# A minibinder against a Gracilibacteria (2Fe-2S)-binding protein

The binder covered a surface made mostly of loops, where aromatic and sulfur-containing side chains lay among accessible backbone groups. That surface belonged to the target, a (2Fe-2S)-binding protein from Gracilibacteria bacterium.

Target sequence: MTQLRIENNKGELIKEVPIDVGRVLLSQLESHDIEIPNACRTGMCAACMCKIVSGSEHVIKNLRGEPAFPLGEDEVMTCIAGVKETDETIVLQTLYE

Starting minibinder, 91 residues: SRLARRYRELAARARAYRRRELRRSGGSPEYIAQARVNMVAMLRTFGRLAGVPPAEIERLVRELLAAAGSPQRADRLFRAHERITDRIFDQ

This is the structural model for those sequences.
Amino acid sequence: MTQLRIENNKGELIKEVPIDVGRVLLSQLESHDIEIPNACRTGMCAACMCKIVSGSEHVIKNLRGEPAFPLGEDEVMTCIAGVKETDETIVLQTLYE
Amino acid sequence: SRLARRYRELAARARAYRRRELRRSGGSPEYIAQARVNMVAMLRTFGRLAGVPPAEIERLVRELLAAAGSPQRADRLFRAHERITDRIFDQ
């Protein structure tokens, strides 16, 4: 089963959870009791930003909306982003410890 | 804190992008409206994350929009957003 691995900003593991294709990342993380800062949930505020450590080619950055400003290659707004079906683990880091 | 610095950086990136798009578009109403929506959303979010009471956040939103004045003065919007964001996170 392909995993979504969430780390804090120091690279320490928070949790690994099964990937759910078709759901935005923020909702997946919340369903597993992982709290990511958020407010707008529409790509406007960037509070939900995470860093993609690996697996960026399998991330859909605009599943449910468009970022309000350009993102770096390793950046994702979890409130509007999702994942493709993949055999690889996708690793994200939060902006906080 | 590292989080405050990160959010200030994200706000600065958003302002720079919106300034550039407004210049490219000649200040079209659609691009001005998008800039206002973006700046208000970031202010509301950053205020909440910084622990600012909700009533104070809405006061700051009103301050931001009042400082912007007419849509043709979009530079005022960005300068006010920077001042208010710095106030929230500096002290």

The binder's first helix ran from target L95 to the loop carrying A68, F69 and P70. Its second helix lay along the target's stretch from P37 to A47. A script chose the mutations, applying each set to the best design so far. All structures and binding outcomes here were computer predictions, not measurements.

## Around the target's P37 to A47 stretch

The first mutant combined Y7W and R48S, and its predicted affinity was flat. Binder Y7 had only grazed target P37, A46 and A47, whereas the larger tryptophan rested against A47. Serine lost the hydrogen bond from binder R48 to the backbone of target N38. A gain may have offset a loss, or neither may have mattered. The starting design stayed.

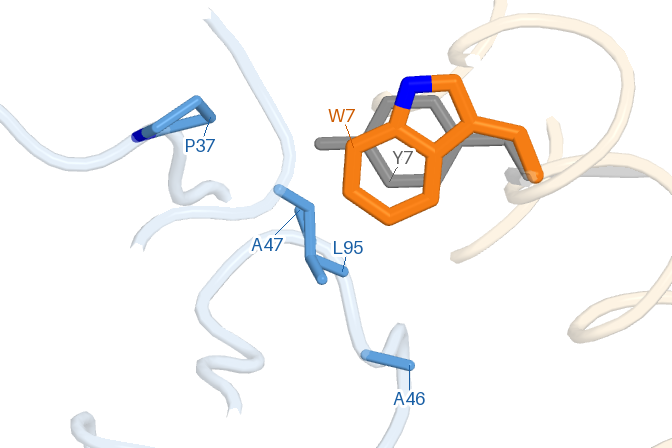
Y7W beside target P37, A46, A47 and L95, with the old side chain gray, the new one orange and target residues blue. The close-ups each come from a single predicted structure, whose polar contacts are dashed; the text counts only contacts that most of the models share.

Against the starting design, V37A with L49M was predicted to bind better. Alanine gave up most of the valine's contact with target M44, while the flexible methionine met target Y96 where leucine had met P37. Binder N38 and A41 also settled against target A68 and M44, respectively, although binder L3 left target L95. This mutant alone could not apportion the credit, and both mutations were carried forward.

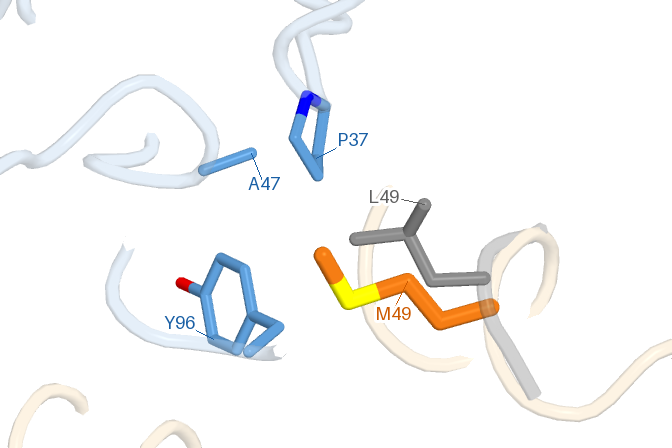
L49M with target P37, A47 and Y96.

When A41F and R48Q were introduced, the modelled complex was far weaker. Binder A41 had sat against target M44 and C45, while binder R48 by now only skimmed the surface. The mutant could not be placed reliably on the target. A phenyl ring may have been too bulky for the alanine's space, but that mutation was not tested alone. Both were discarded.

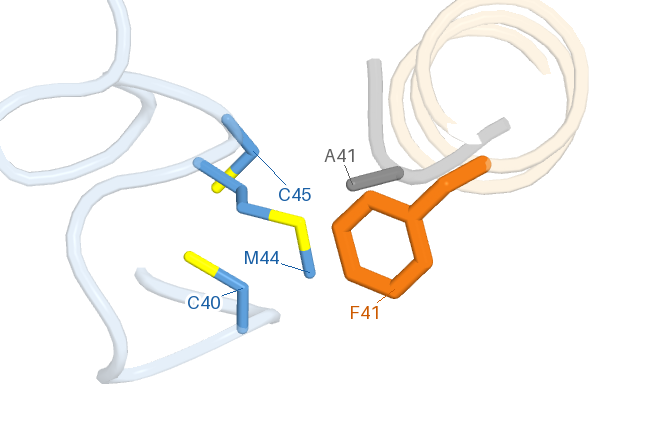
A41F with target C40, M44 and C45.

## Polar contacts and neighbouring packing

The R13N mutant was predicted to lose a great deal of affinity and was dropped. Binder R13 had leaned on target F69, hydrogen-bonded to the backbone of P70 and formed a salt bridge with E75. No dependable structure emerged for the mutant, but short, neutral asparagine presumably lacked both the reach and the charge for these jobs.

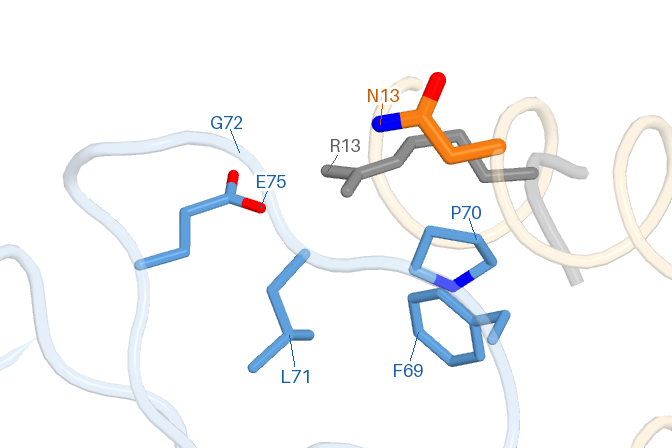
R13N with target F69, P70, L71, G72 and E75.

With R48L, the expected affinity rose above that of the best design so far. The arginine had only brushed target N38 and A39, and leucine made no lasting contact. Elsewhere, binder R6 gained a hydrogen bond to the backbone of target L95 and binder M42 met target F69, while binder Y17 left target A68. The benefit therefore seemed indirect, perhaps a shift in how the helices sat. R48L was kept.

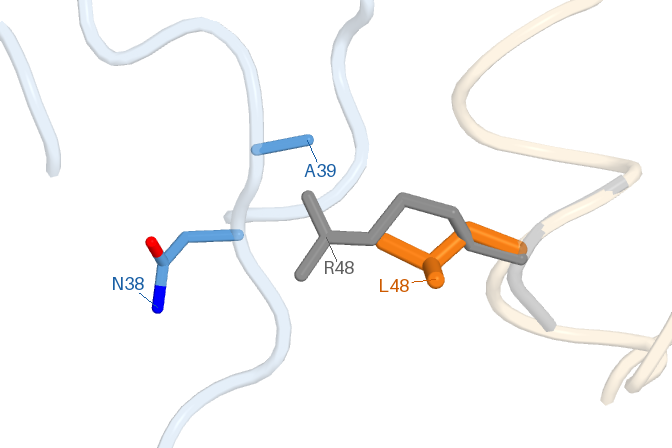
R48L with target N38 and A39.

The computed interaction suffered badly with N38L and T45L. At binder position 38, leucine still touched target M44 but had no side-chain amide to bond with its backbone, and it lost target A68. At position 45, threonine had fitted against target A39, C45 and A47, whereas leucine met only A47. The missing bond, the added bulk or both could have been responsible, and neither mutation was retained.

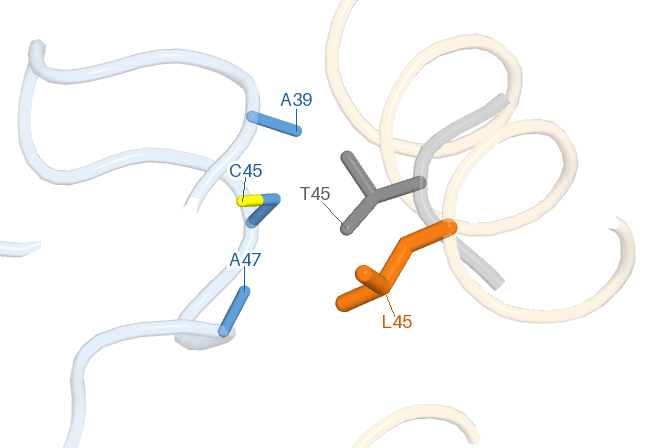
T45L with target A39, C45 and A47.

For L10D with R18S, predicted affinity was sharply down. Binder L10 had lain against target M49, and binder R18 had hydrogen-bonded to the backbone of target A68. With no trustworthy placement of the mutant, the explanation rested on chemistry: burying aspartate's charge in a nonpolar patch is costly, and serine has little of arginine's reach. The pair was rejected.

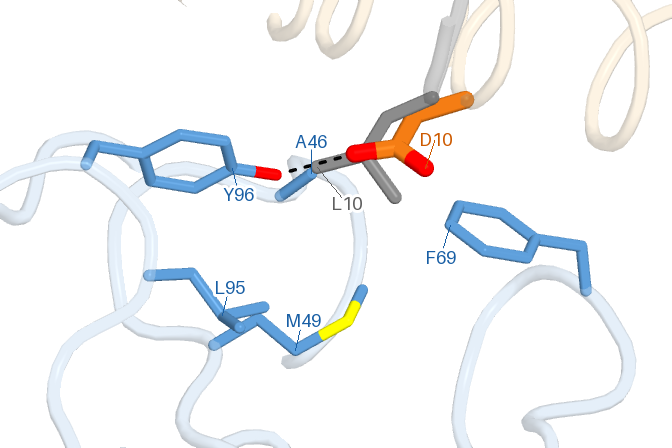
L10D with target A46, M49, F69, L95 and Y96.

Compared with the best design so far, the reversion M49L was predicted to bind worse. Leucine returned to target P37 and gave up Y96. Binder R6 lost its bond to target L95 and its contact with Y96, while the hydrogen bond from binder Y7 moved from the backbone of target C45 to that of A47. This single change suggested that methionine, longer and unbranched, had contributed to the earlier paired gain. It stayed in place.

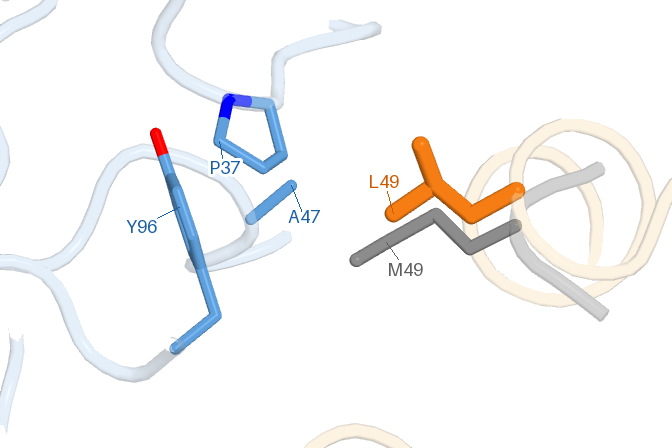
M49L with target P37, A47 and Y96.

Introducing R18Q made the modelled complex much weaker, so arginine was retained. The shorter glutamine hardly reached target A68 and lost the hydrogen bond there. Binder R6, Y7 and N38 also lost their bonds to the target backbone, although binder F46 gained contact with target A47 and Y96. Such scattered changes suggested that the whole binder had shifted.

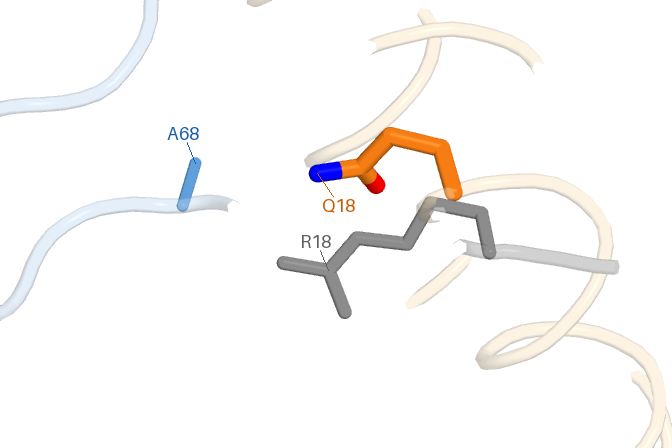
R18Q with target A68.

## Along the binder's second helix

The T45A mutant was predicted to gain affinity and became the best design so far. Alanine kept only target C45 among the threonine's partners, and binder R6 and Y7 lost hydrogen bonds to the target backbone. Binder F46, however, now lay against target A46, A47 and Y96. Alanine is small and favors helices, so it may have let this helix sit more comfortably. A residue's own contacts were evidently an incomplete guide to its value.

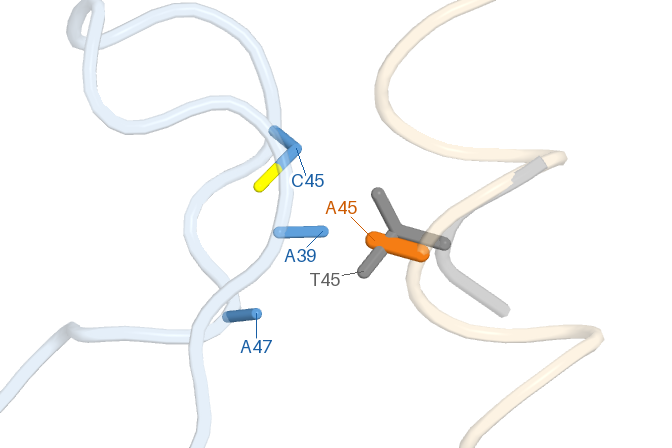
T45A with target A39, C45 and A47.

The expected affinity of R36V stayed level with the best design so far. Neither arginine nor valine held any persistent contact with the target, which fitted the result. Binder F46 lost contact with target A46 and A47 at no evident cost, a reason not to credit those contacts for the preceding gain. The mutation was not kept.

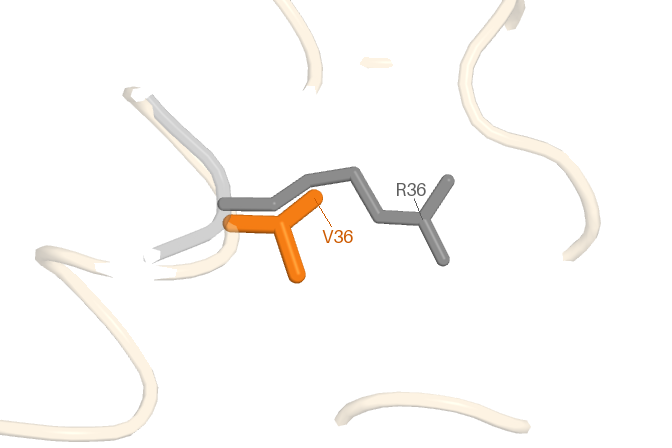
R36V, with no target residue close enough to be drawn.

## Nonpolar surfaces at target Y96, F69 and M44

The predicted interaction benefited from L3M with L10I. Methionine at binder position 3 lay against target Y96, as leucine had. Isoleucine at position 10 kept target F69 and Y96 but let go of target M49. Nearby, binder Y7 regained its hydrogen bond to the backbone of target C45 and nestled against C45 and Y96, while binder R2, N38 and A41 shed some contact. Reshaping the nonpolar face may have seated the tyrosine better. Both mutations went forward, their separate effects unknown.

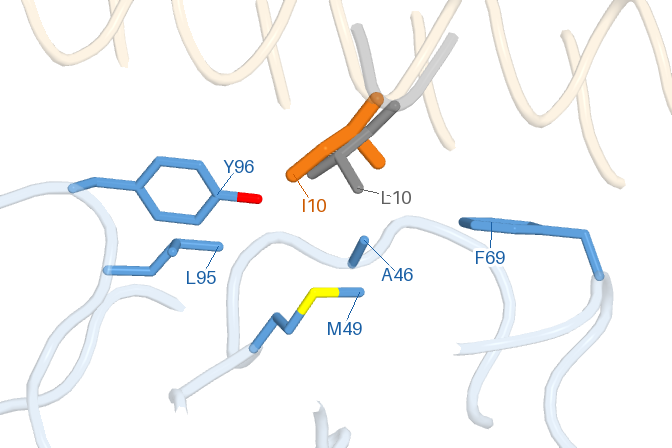
L10I with target A46, M49, F69, L95 and Y96.

For A37L, computed affinity was essentially unchanged. Despite its size, leucine only grazed target M44, just as alanine had. The position seemed to have spare room but little to offer, and alanine remained.

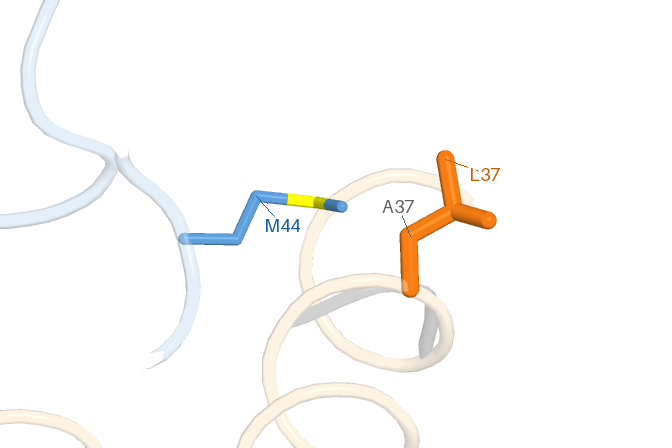
A37L with target M44.

Set against the best design so far, M3I was predicted to bind worse and was dropped. Both side chains rested on target Y96, so the contacts did not explain the difference. Isoleucine branches close to the backbone and may have adapted to the ring less easily than methionine.

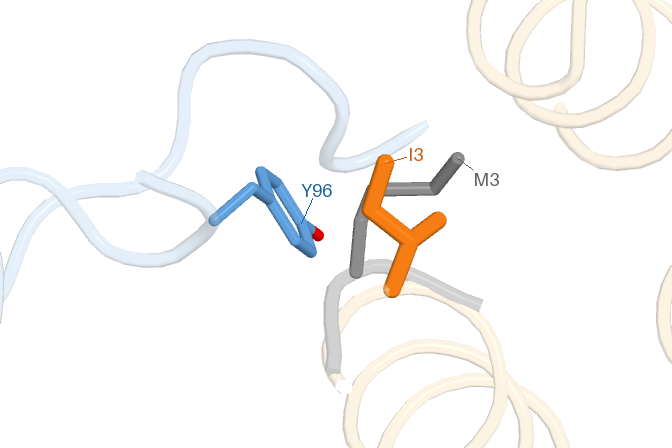
M3I with target Y96.

## Where the helices met the target's loops

When R18W and A37V were introduced together, the modelled complex was about as tight as before. Tryptophan lost the arginine's hydrogen bond to target A68, while valine restored contact with target M44 and binder I10 reached target M49. The added packing may have compensated. Losing the A68 bond was therefore not always costly, and might not fully account for the R18Q result. Neither mutation was adopted.

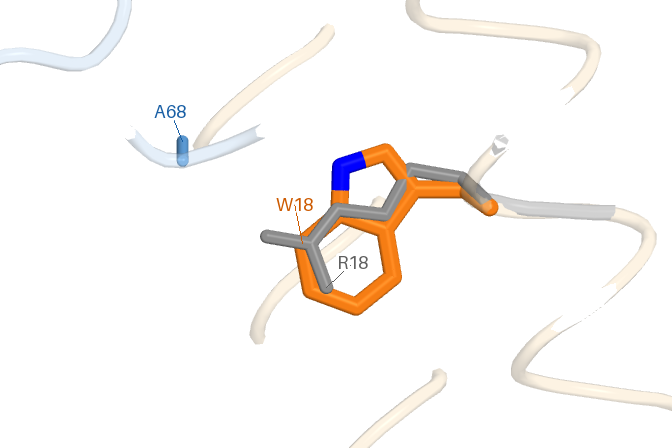
R18W with target A68.

The mutant carrying I10V and A45M was predicted to lose much of its affinity. Valine exchanged target Y96 for M49 while keeping F69, and methionine spread across target A39, C45 and A47. Binder Y7 lost its hold on target C45, and binder M49 left target A47. Crowding at position 45 would agree with the earlier leucine and alanine results, although the smaller valine could also have contributed. The pair was discarded.

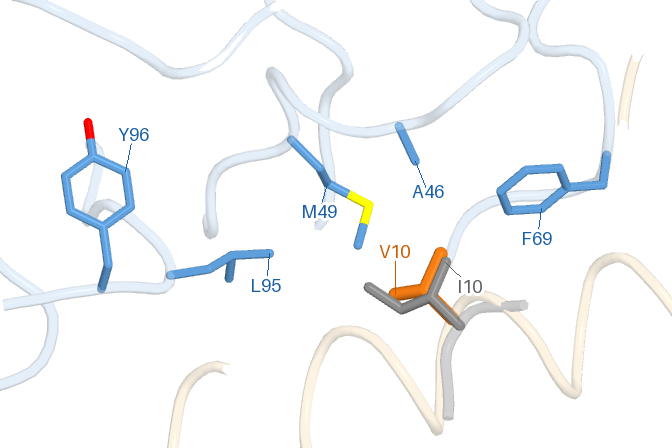
I10V with target A46, M49, F69, L95 and Y96.

With R2W and Y7M, expected affinity sank below that of the best design so far. Tryptophan kept the arginine's contact with target N9 and added L95 and Y96. Methionine, lacking tyrosine's hydroxyl and ring, lost the bond to the backbone of target C45 and the packing against C45 and Y96. Binder R13 also lost its bond to target P70. These losses plausibly outweighed the tryptophan's new contacts, and both mutations were left behind.

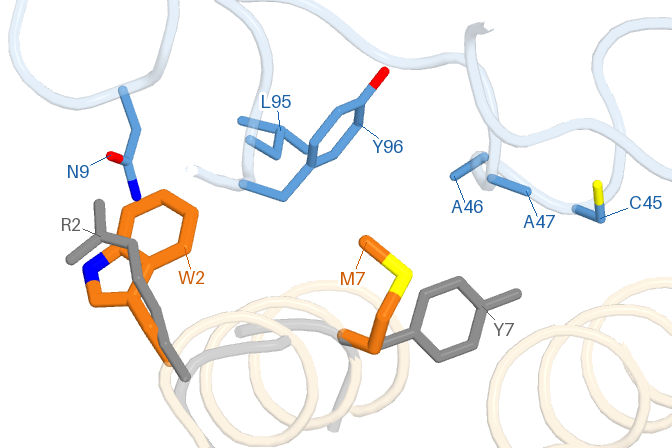
Y7M and R2W with target N9, C45, A46, A47, L95 and Y96.

The modelled interaction suffered with A14N and N38S. Asparagine at binder position 14 still touched target F69, but placed a polar group by its ring. Serine at position 38 appeared too short to keep the hydrogen bond to the backbone of target M44. Binder R13 lost its bond to target P70, and binder M42 left target F69. Either mutation could have been the cause, and neither was kept.

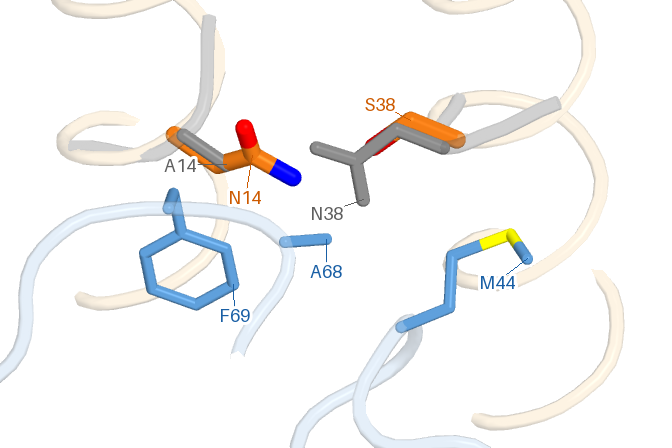
A14N and N38S with target M44, A68 and F69.

For Y17W, predicted affinity held steady. Tryptophan covered target F69 and P70 as tyrosine had, suggesting that either aromatic side chain suited this spot. Binder I10 gained contact with target M49, while binder R13 lost its bond to target P70. Tyrosine stayed.

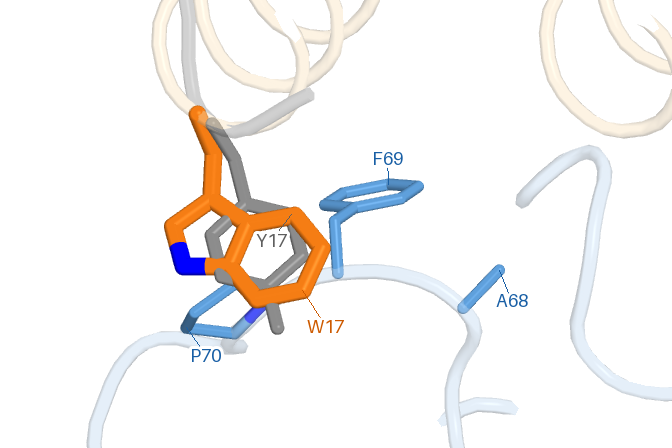
Y17W with target A68, F69 and P70.

## The interface as a whole

The best design overall carried L3M, L10I, V37A, T45A, R48L and L49M. It was predicted to bind far better than the starting design, and its interface was modelled with confidence.

Final sequence: SRMARRYREIAARARAYRRRELRRSGGSPEYIAQARANMVAMLRAFGLMAGVPPAEIERLVRELLAAAGSPQRADRLFRAHERITDRIFDQ

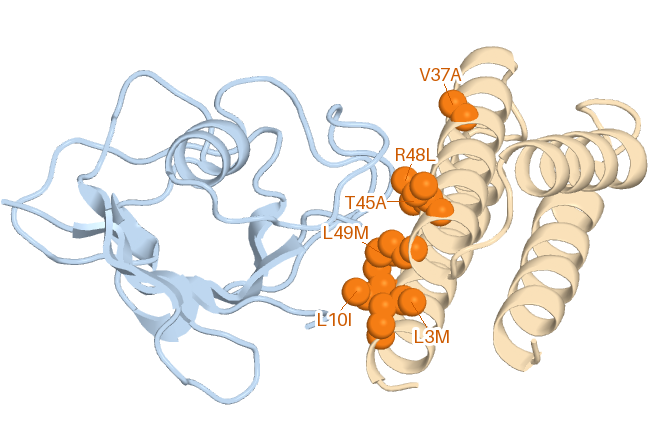
The whole final complex, with the target pale blue, the binder pale orange and side chains that differ from the start as orange spheres.

The predictions favored a nonpolar binder face over target F69 and Y96. It had methionine at binder position 3, isoleucine at 10, alanine at 14 and an aromatic ring at 17. On the second helix, binder M42 spanned target C45 and F69, and methionine was preferred to leucine at 49. Where that helix passed target M44 and C45, the predictions favored small side chains, with alanine at binder positions 41 and 45.

The favored polar residues mostly reached for the target's backbone: binder Y7 to target C45, binder R18 to target A68, binder N38 to target M44, and binder R13 to target P70, with a salt bridge to E75. Binder positions 36 and 37 tolerated the changes tried, and leucine was preferred to arginine at 48 without any lasting target contact.

Single mutations argued against asparagine at binder position 13, glutamine at 18 and isoleucine at 3. Paired mutations argued, less directly, against bulk at 41 or 45, a charge at 10, and giving up the hydrogen bonds at 7 and 38.